Researcher: The target is the lipid/polyisoprenoid-binding YceI-like domain-containing protein from Arcobacteraceae.
Target sequence: MFKILVILSLTLFASANSLTVQNGEITAHTEVLGDNQINPSTKDVKSDLTMTDSIESIKGKIYFDTSSLISDKKTRDEHMYELLNMEKSKTISFDIKSITKIENDYEIKGALTLNGVTKNIKAKISINQKNNEISLNGNFSFNLTDFSMEPPKLMFLTVRNQIDISYHINLEAK
Starting antibody, heavy-chain and light-chain variable domains: VH: EVQLQQSGAELVKPGASVKLSCTASGFTEIVKYMHWVKQRPEQGLEWIGRIQMKSGSARYDPKFQGKATITADTSSNSAYLQVSSLTSEDTAVYYCARRGQVGGPLDYWGQGTSVTVSS VL: DIQMTQTTSSLSASLGDRVTISCRASQDVENFLNWYQQKPDGTVKLLIYYASILQSGVPSRFSGSGSGTDYSLTISNLEQEDVATYFCQQSVIFPFTFGGGTKLEIK

Modelled complex:
């Protein structure tokens, strides 16, 4: 007595929107005694992000090529690229681990990778969604020494260890 | 006492390869960048390239790309220069020199290694 | 690439003289300009870095000056031990490049 069991398996796939960068800028601020206008930045921000049903569901990476960081001086850029070990660390990336709503804003946790070193970052972030457009705005700081970078010295002046990051990134959900 | 000790003189035939060594001793901090500089007889100094000792990341003058290979061994505080497909143009003294930071000078130099390419 | 030019290839002077060795860069090197001494036996050492900063252990009769594309090394009160070849070098952009050298001799 053979029983033929026909199992109709329904595979439910959760739909995820890809978030693509429409425009954005990431600026790194540092200082040395006598010059507080050291602001390398990139406008070539890239993403590998997805979102399912809410801002809190956003995950994946925001990244840029190390060579896309540009200041007002090419010589400063070349020294910055060496400090960041561009030959082995061609990209700088932030891997989003979680986004949690807090009152009027969000808390973002993720892993920042630069100079081949990865460190966890927790920061307050402003995230706004309007239809299929999402904007990310915020800032955070890190120390060069946490990423195995020694602050450069020029004569007897040392570049500040603390780097202040600000970012403004506009994404589009597809 | 701080020094960069280089390997001994080499007499080699055209078409061969040679591997030179440079060992750092007496430094209170690990050497960050090791550079190699070529000087042909009666000529000036010519930068070959450098290695970041910790990562093994090497950078070369384009003229030496494919001719020179720079490597490092952090456990022995040593850097190496391999010069391949030797010709009479490769007859030179080869110096190693350290650089302590980004934008900094070559503040300590080895004694130089003489390489003679002859048939 | 940044070309470094030392137009004087050799220089002859007397003990006690003040001599100046010039170096020109093909573009602004922003004071990332270093001076090296190579003794006749081949020994190389750093004299001046960042255009004007004296390396530790170097006699104060050595000094550096300049900015932009034009730099110089000055030796005051010339001594016999200063017989050497002097090289400038930029450390701002890879490949690092040296001047052709200026050989200093004592009359």
């Amino acid at each position: 007595m053979f029983k033929i069991l026909v199992i109709l398996s329904l595979t439910l796939f959760a739909s995820a929107n890809s978030l693509t960068v429409q425009n954005g800028e990431i600026t790194a601020h540092t200082e040395v005694l006598g010059d507080n206008q050291i602001n390398p930045s990139t406008k070539d921000v890239k993403s590998d992000l997805t979102m399912t049903d809410s801002i809190e569901s956003i995950k994946g990476k925001i990244y840029f090529d190390t060579s896309s960081l540009i200041s007002d001086k090419k010589t400063r850029d070349e020294h910055m690229y060496e400090l960041l070990n561009m030959e082995k660390s061609k990209t700088i990336s932030f891997d989003i681990k979680s986004i949690t709503k807090i009152e009027n804003d969000y808390e973002i946790k993720g892993a920042l990778t630069l100079n081949g070193v990865t460190k966890n970052i927790k920061a307050k972030i402003s995230i706004n969604q309007k239809n299929n457009e999402i904007s990310l705005n915020g800032n955070f700081s890190f120390n060069l020494t946490d990423f195995s970078m020694e602050p450069p010295k020029l004569m007897f002046l040392t570049v500040r260890n603390q780097i202040d990051i600000s970012y403004h990134i506009n994404l589009e959900a597809k | 006492e701080v020094q960069l000790q280089q390997s001994g003189a080499e007499l080699v035939k055209p078409g061969a390869s040679v591997k030179l060594s440079c060992t750092a001793s007496g430094f209170t901090e690990i050497v960050k960048y090791m550079h190699w500089v070529k000087q042909r007889p009666e000529q000036g100094l010519e930068w070959i390239g450098r290695i970041q000792m910790k990562s093994g990341s090497a950078r070369y003058d384009p003229k030496f790309q494919g001719k020179a290979t720079i490597t490092a061994d952090t456990s022995s505080n040593s850097a190496y220069l391999q010069v391949s497909s030797l010709t009479s143009e490769d007859t030179a003294v080869y110096y190693c020199a350290r650089r302590g930071q980004v934008g900094g000078p070559l503040d300590y130099w080895g004694q130089g290694t003489s390489v003679t390419v002859s048939s | 690439d940044i070309q470094m030019t030392q137009t004087t290839s050799s220089l002859s002077a007397s003990l006690g003289d003040r001599v100046t060795i010039s170096c020109r860069a093909s573009q602004d090197v922003e004071n990332f300009l270093n001076w090296y001494q190579q003794k006749p036996d081949g020994t190389v050492k750093l004299l001046i870095y960042y255009a004007s900063i004296l390396q530790s252990g170097v006699p104060s009769r050595f000094s550096g000056s300049g900015s932009g594309t034009d730099y110089s090394l000055t030796i005051s009160n010339l001594e016999q031990e200063d017989v050497a070849t002097y090289f400038c070098q930029q450390s701002v952009i890879f490949p690092f490049t040296f001047g052709g050298g200026t050989k200093l001799e004592i009359k």
Every structure and every binding outcome discussed here is computed, not measured.

Researcher: Counting residues sequentially along each chain, assume light-chain Phe32Tyr (CDR-L1) and light-chain Ser91Arg (CDR-L3) were introduced. Is binding to the target predicted to drop?

Modeller: Yes, it's predicted to drop, so the starting antibody remains the working design. Light-chain Phe32 packs against target His79 and Leu154; Tyr32 still finds Thr75, His79 and Met155. Light-chain Ser91 has a backbone hydrogen bond to His79, while Arg91 only grazes that residue. Light-chain Val92 also loses its backbone bond to His79. Arginine's bulk may be a poor fit where a small serine sat, though the two substitutions aren't separated.

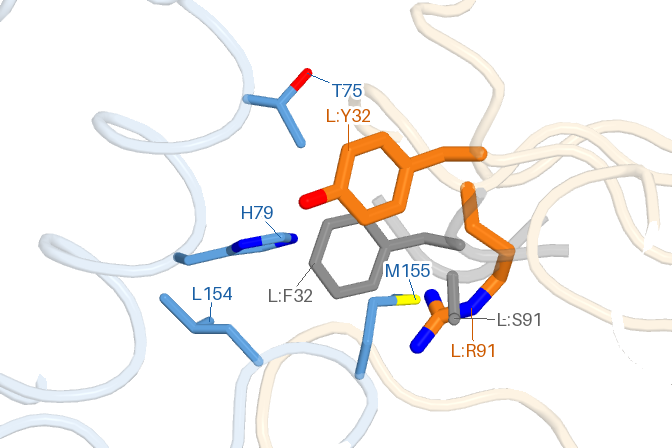
Light-chain Phe32Tyr and Ser91Arg near target Thr75, His79, Leu154 and Met155; old side chains are gray, new ones orange and the target's residues blue. Each close-up shows one of several predicted models, with close polar atoms joined by dashes; the text follows the consensus of the predictions, so the two can differ.

Researcher: Take heavy-chain Ser57Gly and Ala58Thr in CDR-H2, with heavy-chain Gly103Met in CDR-H3. Does this variant retain less affinity for the target than the working design?

Modeller: No, it is predicted to hold more, and all three substitutions carry forward. Ser57 gives up hydrogen bonds to target Asn85 and Glu87 and its packing on Lys88. Thr58, like Ala58, only brushes Glu87. Met103, however, packs on His79 and Pro152, where Gly103 made only slight contact. Nearby, heavy-chain Ser55 gains a hydrogen bond to Asn85. Methionine's larger nonpolar side chain is a likely contributor, but the design doesn't isolate it.

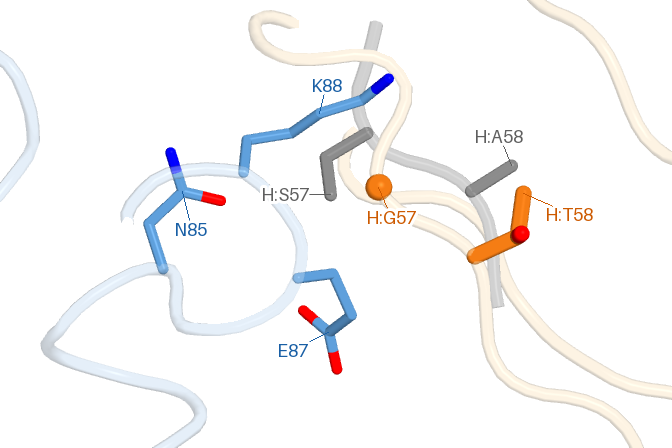
Heavy-chain Ser57Gly and Ala58Thr near target Asn85, Glu87 and Lys88.

Researcher: True or false: heavy-chain Gly104Arg (CDR-H3) plus light-chain Ile93Leu (CDR-L3) would boost the binder's affinity for the target.

Modeller: True, predicted affinity goes up, and both substitutions are kept. Gly104 has no steady contact; the Arg104 side chain hydrogen-bonds to the backbone of target Lys153. Light-chain Leu93 packs on Thr75 as well as Glu78, which Ile93 already touched. There are costs: heavy-chain Lys32 loses its salt bridge with Glu150. Glycine has no side chain to offer, so arginine's added reach may help, but leucine could share the credit.

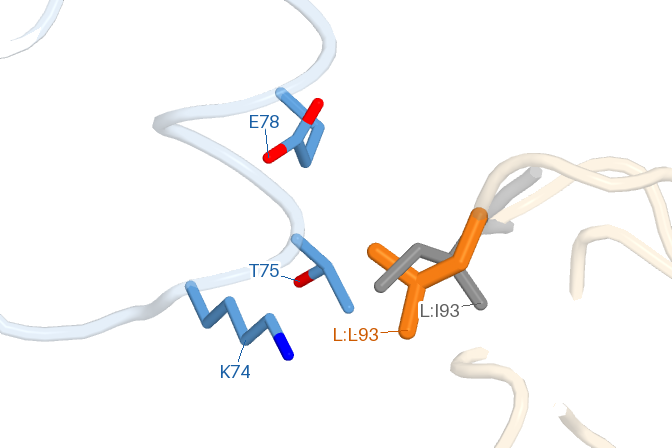
Light-chain Ile93Leu near target Lys74, Thr75 and Glu78.

Researcher: True or false: heavy-chain Tyr33Leu (CDR-H1) with light-chain Val92Arg (CDR-L3) makes the binder a weaker binder of the target.

Modeller: True, it is predicted to become weaker, so neither is kept. Tyr33 packs on target Glu82; Leu33 has no steady contact. Light-chain Arg92 looks good on paper, keeping the packing on Thr75 and adding hydrogen bonds to Thr75 and, through its backbone, His79. Those gains don't rescue the design. Losing the broad aromatic ring at heavy-chain position 33 may be part of the reason.

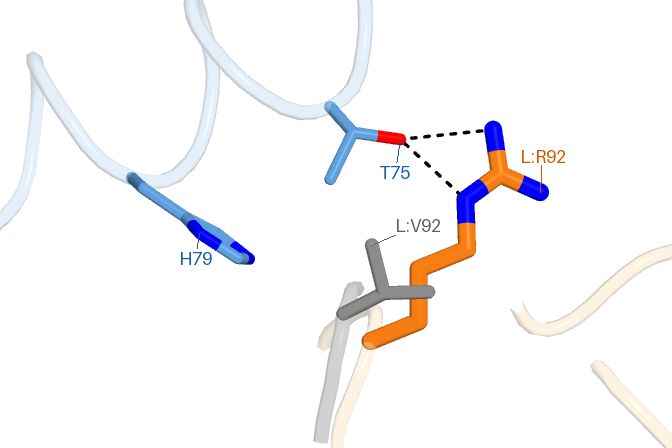
Light-chain Val92Arg near target Thr75 and His79.

Researcher: Suppose heavy-chain Tyr33Phe (CDR-H1), heavy-chain Gln52Glu (CDR-H2) and light-chain Phe94Tyr (CDR-L3) were present. Would this become a poorer binder of the target?

Modeller: Yes, a poorer one by prediction, and the working design stands. Phe33 still packs on target Glu82, as Tyr33 does. Light-chain Tyr94 keeps Phe94's packing on Glu82 and adds a hydrogen bond. Glu52, though, barely meets Asn85, on which Gln52 packs, and heavy-chain Arg50 stops packing on Glu82. A plausible culprit is the negative charge of Glu52, placed near a target surface already rich in glutamates.

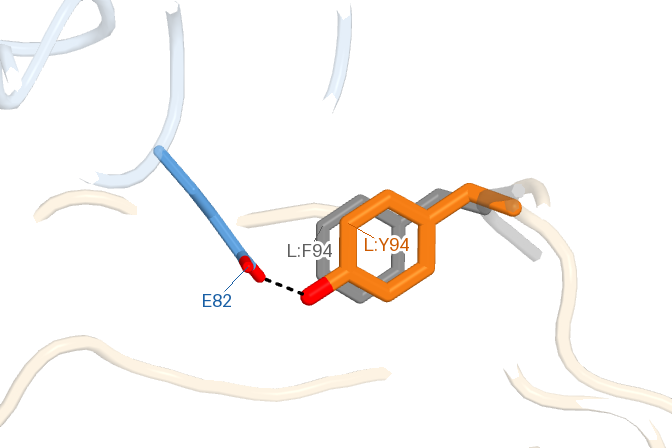
Light-chain Phe94Tyr near target Glu82.

Researcher: If you can, please tell me: with heavy-chain Arg99Lys, Val102Gly and Arg104Pro, all in CDR-H3, does the binder become less sticky toward the target?

Modeller: Yes, far less sticky, according to the predictions; none is kept. In the working design, Arg99 forms a salt bridge with target Glu82, Val102 packs on His79, Glu82 and Leu83, and Arg104 bonds to the backbone of Lys153. For the variant, the model settles on no trustworthy binding arrangement, so its new contacts can't be read. Lys99 keeps the positive charge, so the loss of Val102's nonpolar side chain or Arg104's polar one may matter more.

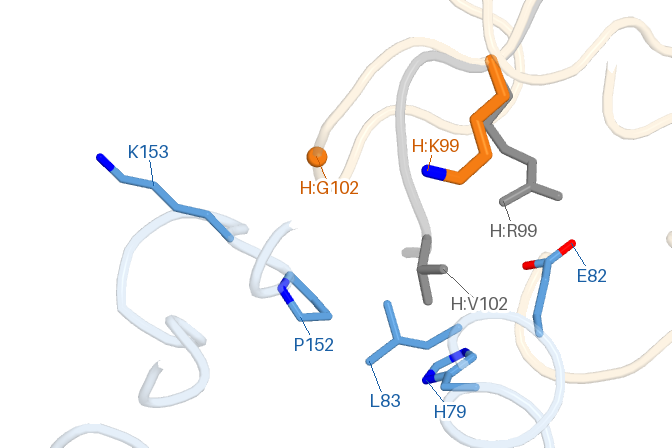
Heavy-chain Val102Gly and Arg99Lys, laid onto the earlier design's pose, near target His79, Glu82, Leu83, Pro152 and Lys153.

Researcher: Assume heavy-chain Gln52Val (CDR-H2), heavy-chain Gly100Arg (CDR-H3) and light-chain Phe94Leu (CDR-L3) were introduced. Is binding to the target predicted to drop?

Modeller: No, it's predicted to rise, and all three join the working design. Val52 merely skims target Asn85, and light-chain Leu94 merely skims Glu82, so both give up packing. Arg100 forms a salt bridge with Glu150, where Gly100 had no steady contact, and light-chain Val92 regains its backbone bond to His79. Opposite charges make the Arg100 bridge a possible contributor, but nothing here isolates it.

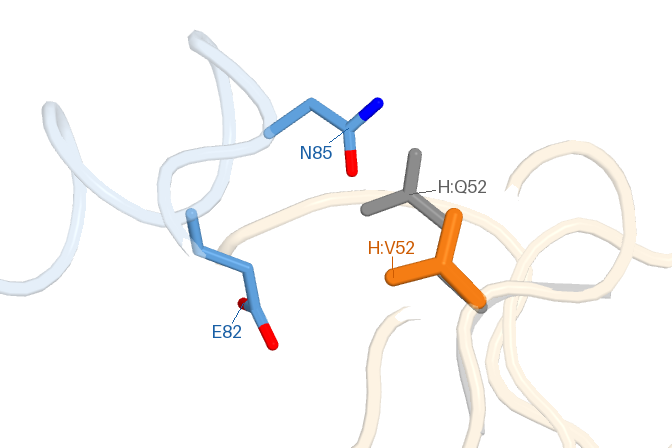
Heavy-chain Gln52Val near target Glu82 and Asn85.

Researcher: Does the variant with heavy-chain Arg100Lys (CDR-H3) and light-chain Phe32Tyr (CDR-L1) retain less affinity for the target than the working design?

Modeller: No, it is predicted to retain about the same, so the working design doesn't change. Lys100 loses the salt bridge with target Glu150. Light-chain Tyr32 keeps the packing on His79 and Leu154 but drops Leu157. Tyrosine keeps the aromatic ring, which may explain why position 32 tolerates it. The level result also suggests that the Glu150 bridge adds little, unless the two substitutions offset each other.

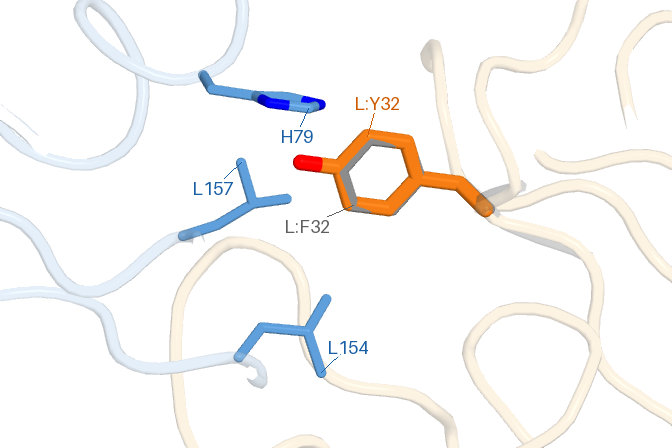
Light-chain Phe32Tyr near target His79, Leu154 and Leu157.

Researcher: True or false: heavy-chain Ser55Gly (CDR-H2) plus light-chain Leu94Tyr (CDR-L3) would boost the binder's affinity for the target.

Modeller: False; predicted affinity goes down, and neither is adopted. Ser55 hydrogen-bonds to target Asn85 and packs on Lys88, whereas Gly55 scarcely reaches Lys88. Light-chain Tyr94 gains packing and a hydrogen bond at Glu82, yet the design still falls short. Glycine lacks the polar side chain that serves Asn85, which probably contributes.

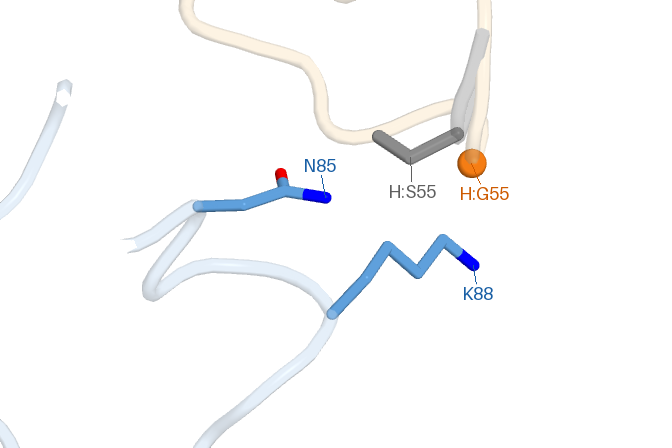
Heavy-chain Ser55Gly near target Asn85 and Lys88.

Researcher: True or false: heavy-chain Lys32Arg (CDR-H1), with heavy-chain Arg99Tyr and Val102Lys (both CDR-H3), makes the binder a weaker binder of the target.

Modeller: True, and the predicted loss is large; the working design holds. Lys32 has only a light touch on target Glu150, so less is at stake there. Arg99 bridges to Glu82, and Val102 packs on His79, Glu82 and Leu83. The variant yields no reliable pose from which to read replacements. Tyrosine can't supply arginine's positive charge, a likely problem, but Lys102 may be equally to blame.

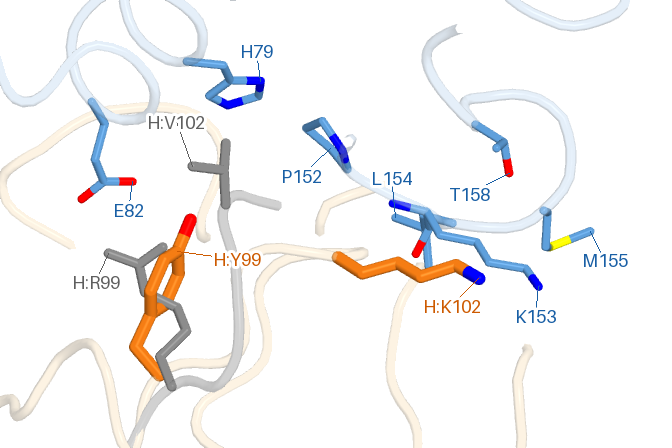
Heavy-chain Val102Lys and Arg99Tyr, laid onto the earlier design's pose, near target His79, Glu82, Pro152, Lys153, Leu154, Met155 and Thr158.

Researcher: Suppose heavy-chain Arg59Trp (CDR-H2) and light-chain Leu94Pro (CDR-L3) were present. Would this become a poorer binder of the target?

Modeller: Yes, a poorer one is expected, so both are dropped. Arg59 packs on target Glu87 and forms a salt bridge with it; Trp59 hardly meets it. Light-chain Leu94 has only a faint contact with Glu82, and Pro94 has an equally faint one with Glu78. The neutral tryptophan can't replace arginine's charge pairing, which is the likelier cause.

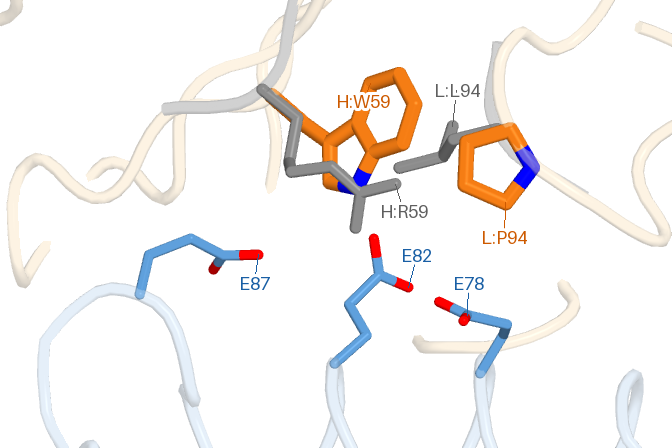
Heavy-chain Arg59Trp and light-chain Leu94Pro near target Glu78, Glu82 and Glu87.

Researcher: If you can, please tell me: with heavy-chain Arg104His (CDR-H3), light-chain Phe32Val (CDR-L1) and light-chain Tyr50Met (CDR-L2), does the binder become less sticky toward the target?

Modeller: Yes, less sticky by prediction, and the working design remains. His104 keeps the side-chain bond to the backbone of target Lys153 and adds packing on Leu154. The light chain fares worse: Phe32 packs on His79, Leu154 and Leu157, but Val32 has no steady contact. Tyr50 covers Leu154 through Leu157, but Met50 covers only Leu154. Losing two aromatic rings from this nonpolar patch probably hurts.

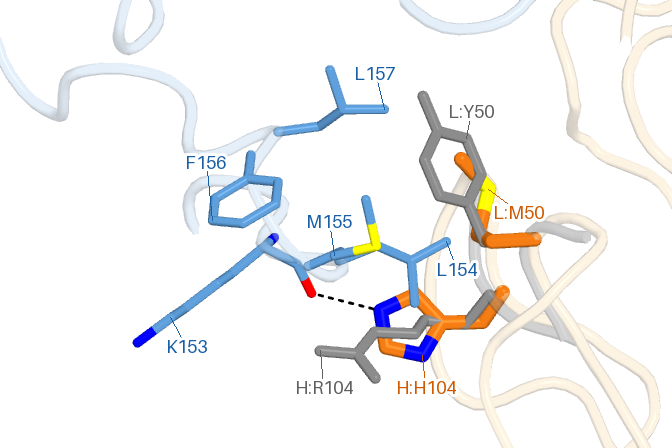
Light-chain Tyr50Met and heavy-chain Arg104His near target Lys153, Leu154, Met155, Phe156 and Leu157.

Researcher: Assume heavy-chain Gln101Asn and Arg104Trp (both CDR-H3) and light-chain Val92Tyr (CDR-L3) were introduced. Is binding to the target predicted to drop?

Modeller: Yes, predicted to drop by a wide margin, so none is taken up. The Gln101 side chain bonds to the backbones of target Pro151 and Lys153 and packs on Pro152; Asn101 bonds only to the backbone of Glu150. Trp104 keeps the Lys153 bond and adds packing on Lys153 and Leu154. Light-chain Tyr92 trades its backbone bond to His79 for one to Thr75, and light-chain Glu30 loses Thr75. Asparagine's shorter side chain may be one cause among several.

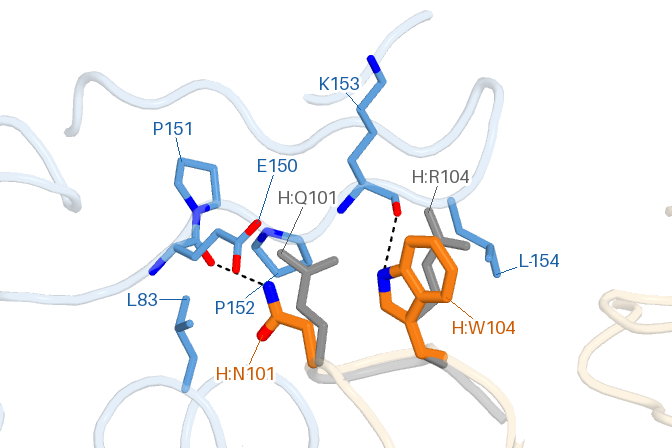
Heavy-chain Gln101Asn and Arg104Trp near target Leu83, Glu150, Pro151, Pro152, Lys153 and Leu154.

Researcher: Does the variant with heavy-chain Gly56Ser (CDR-H2), heavy-chain Arg99Ser (CDR-H3) and light-chain Leu94Gly (CDR-L3) retain less affinity for the target than the working design?

Modeller: Yes, it is predicted to retain far less, and the working design is unchanged. Gly56 and light-chain Leu94 touch target Lys88 and Glu82 only lightly, while Arg99 holds a salt bridge with Glu82. The variant's pose is too uncertain to interpret. Serine carries no charge to pair with Glu82, so Arg99Ser is the main suspect, though not an isolated one.

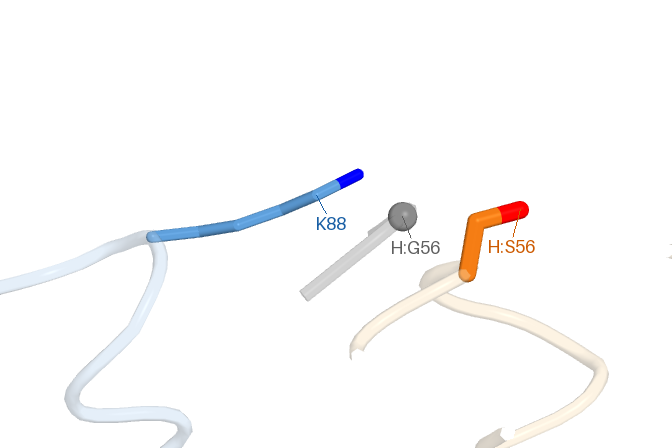
Heavy-chain Gly56Ser near target Lys88.

Researcher: Which design is the overall best?

Modeller: The one that added heavy-chain Gln52Val and Gly100Arg and light-chain Phe94Leu. It also carries heavy-chain Ser57Gly, Ala58Thr, Gly103Met and Gly104Arg, and light-chain Ile93Leu. It is predicted to bind far better than the starting antibody.
Final heavy-chain and light-chain sequences: VH: EVQLQQSGAELVKPGASVKLSCTASGFTEIVKYMHWVKQRPEQGLEWIGRIVMKSGGTRYDPKFQGKATITADTSSNSAYLQVSSLTSEDTAVYYCARRRQVMRPLDYWGQGTSVTVSS VL: DIQMTQTTSSLSASLGDRVTISCRASQDVENFLNWYQQKPDGTVKLLIYYASILQSGVPSRFSGSGSGTDYSLTISNLEQEDVATYFCQQSVLLPFTFGGGTKLEIK

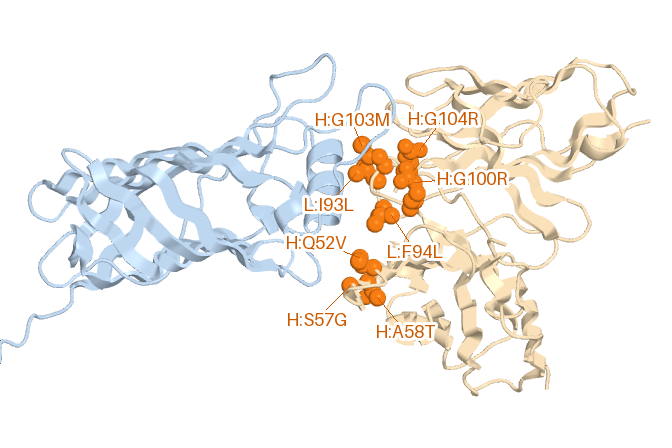
The whole final complex, with the target pale blue, the binder pale orange and the side chains that differ from the start as orange spheres.

Researcher: So what does this target want from a binder?

Modeller: The predictions favor positive charge facing target Glu82 and Glu87. Heavy-chain Arg50, Arg59 and Arg99 supply it. Every design that replaces Arg99 does far worse, even with lysine, though always alongside other substitutions. Avoid a negative charge at heavy-chain position 52.

Beside that, keep nonpolar side chains at heavy-chain Val102 and Met103, against His79 and its neighbors. Keep heavy-chain Ser55 for Asn85, and Gln101 for the backbone of the 151–153 loop. At position 104, arginine, histidine and tryptophan all make the Lys153 bond, so that bond alone doesn't secure a good design.

For target Leu154 through Leu157, the predictions favor light-chain aromatics at 32 and 50; at 32, tyrosine seems tolerable. Light-chain Val92 is best left alone, since both designs that change it do worse. Finally, don't judge by added contacts alone: light-chain Tyr94 gains a hydrogen bond to Glu82 in two designs, and both are predicted to be weaker.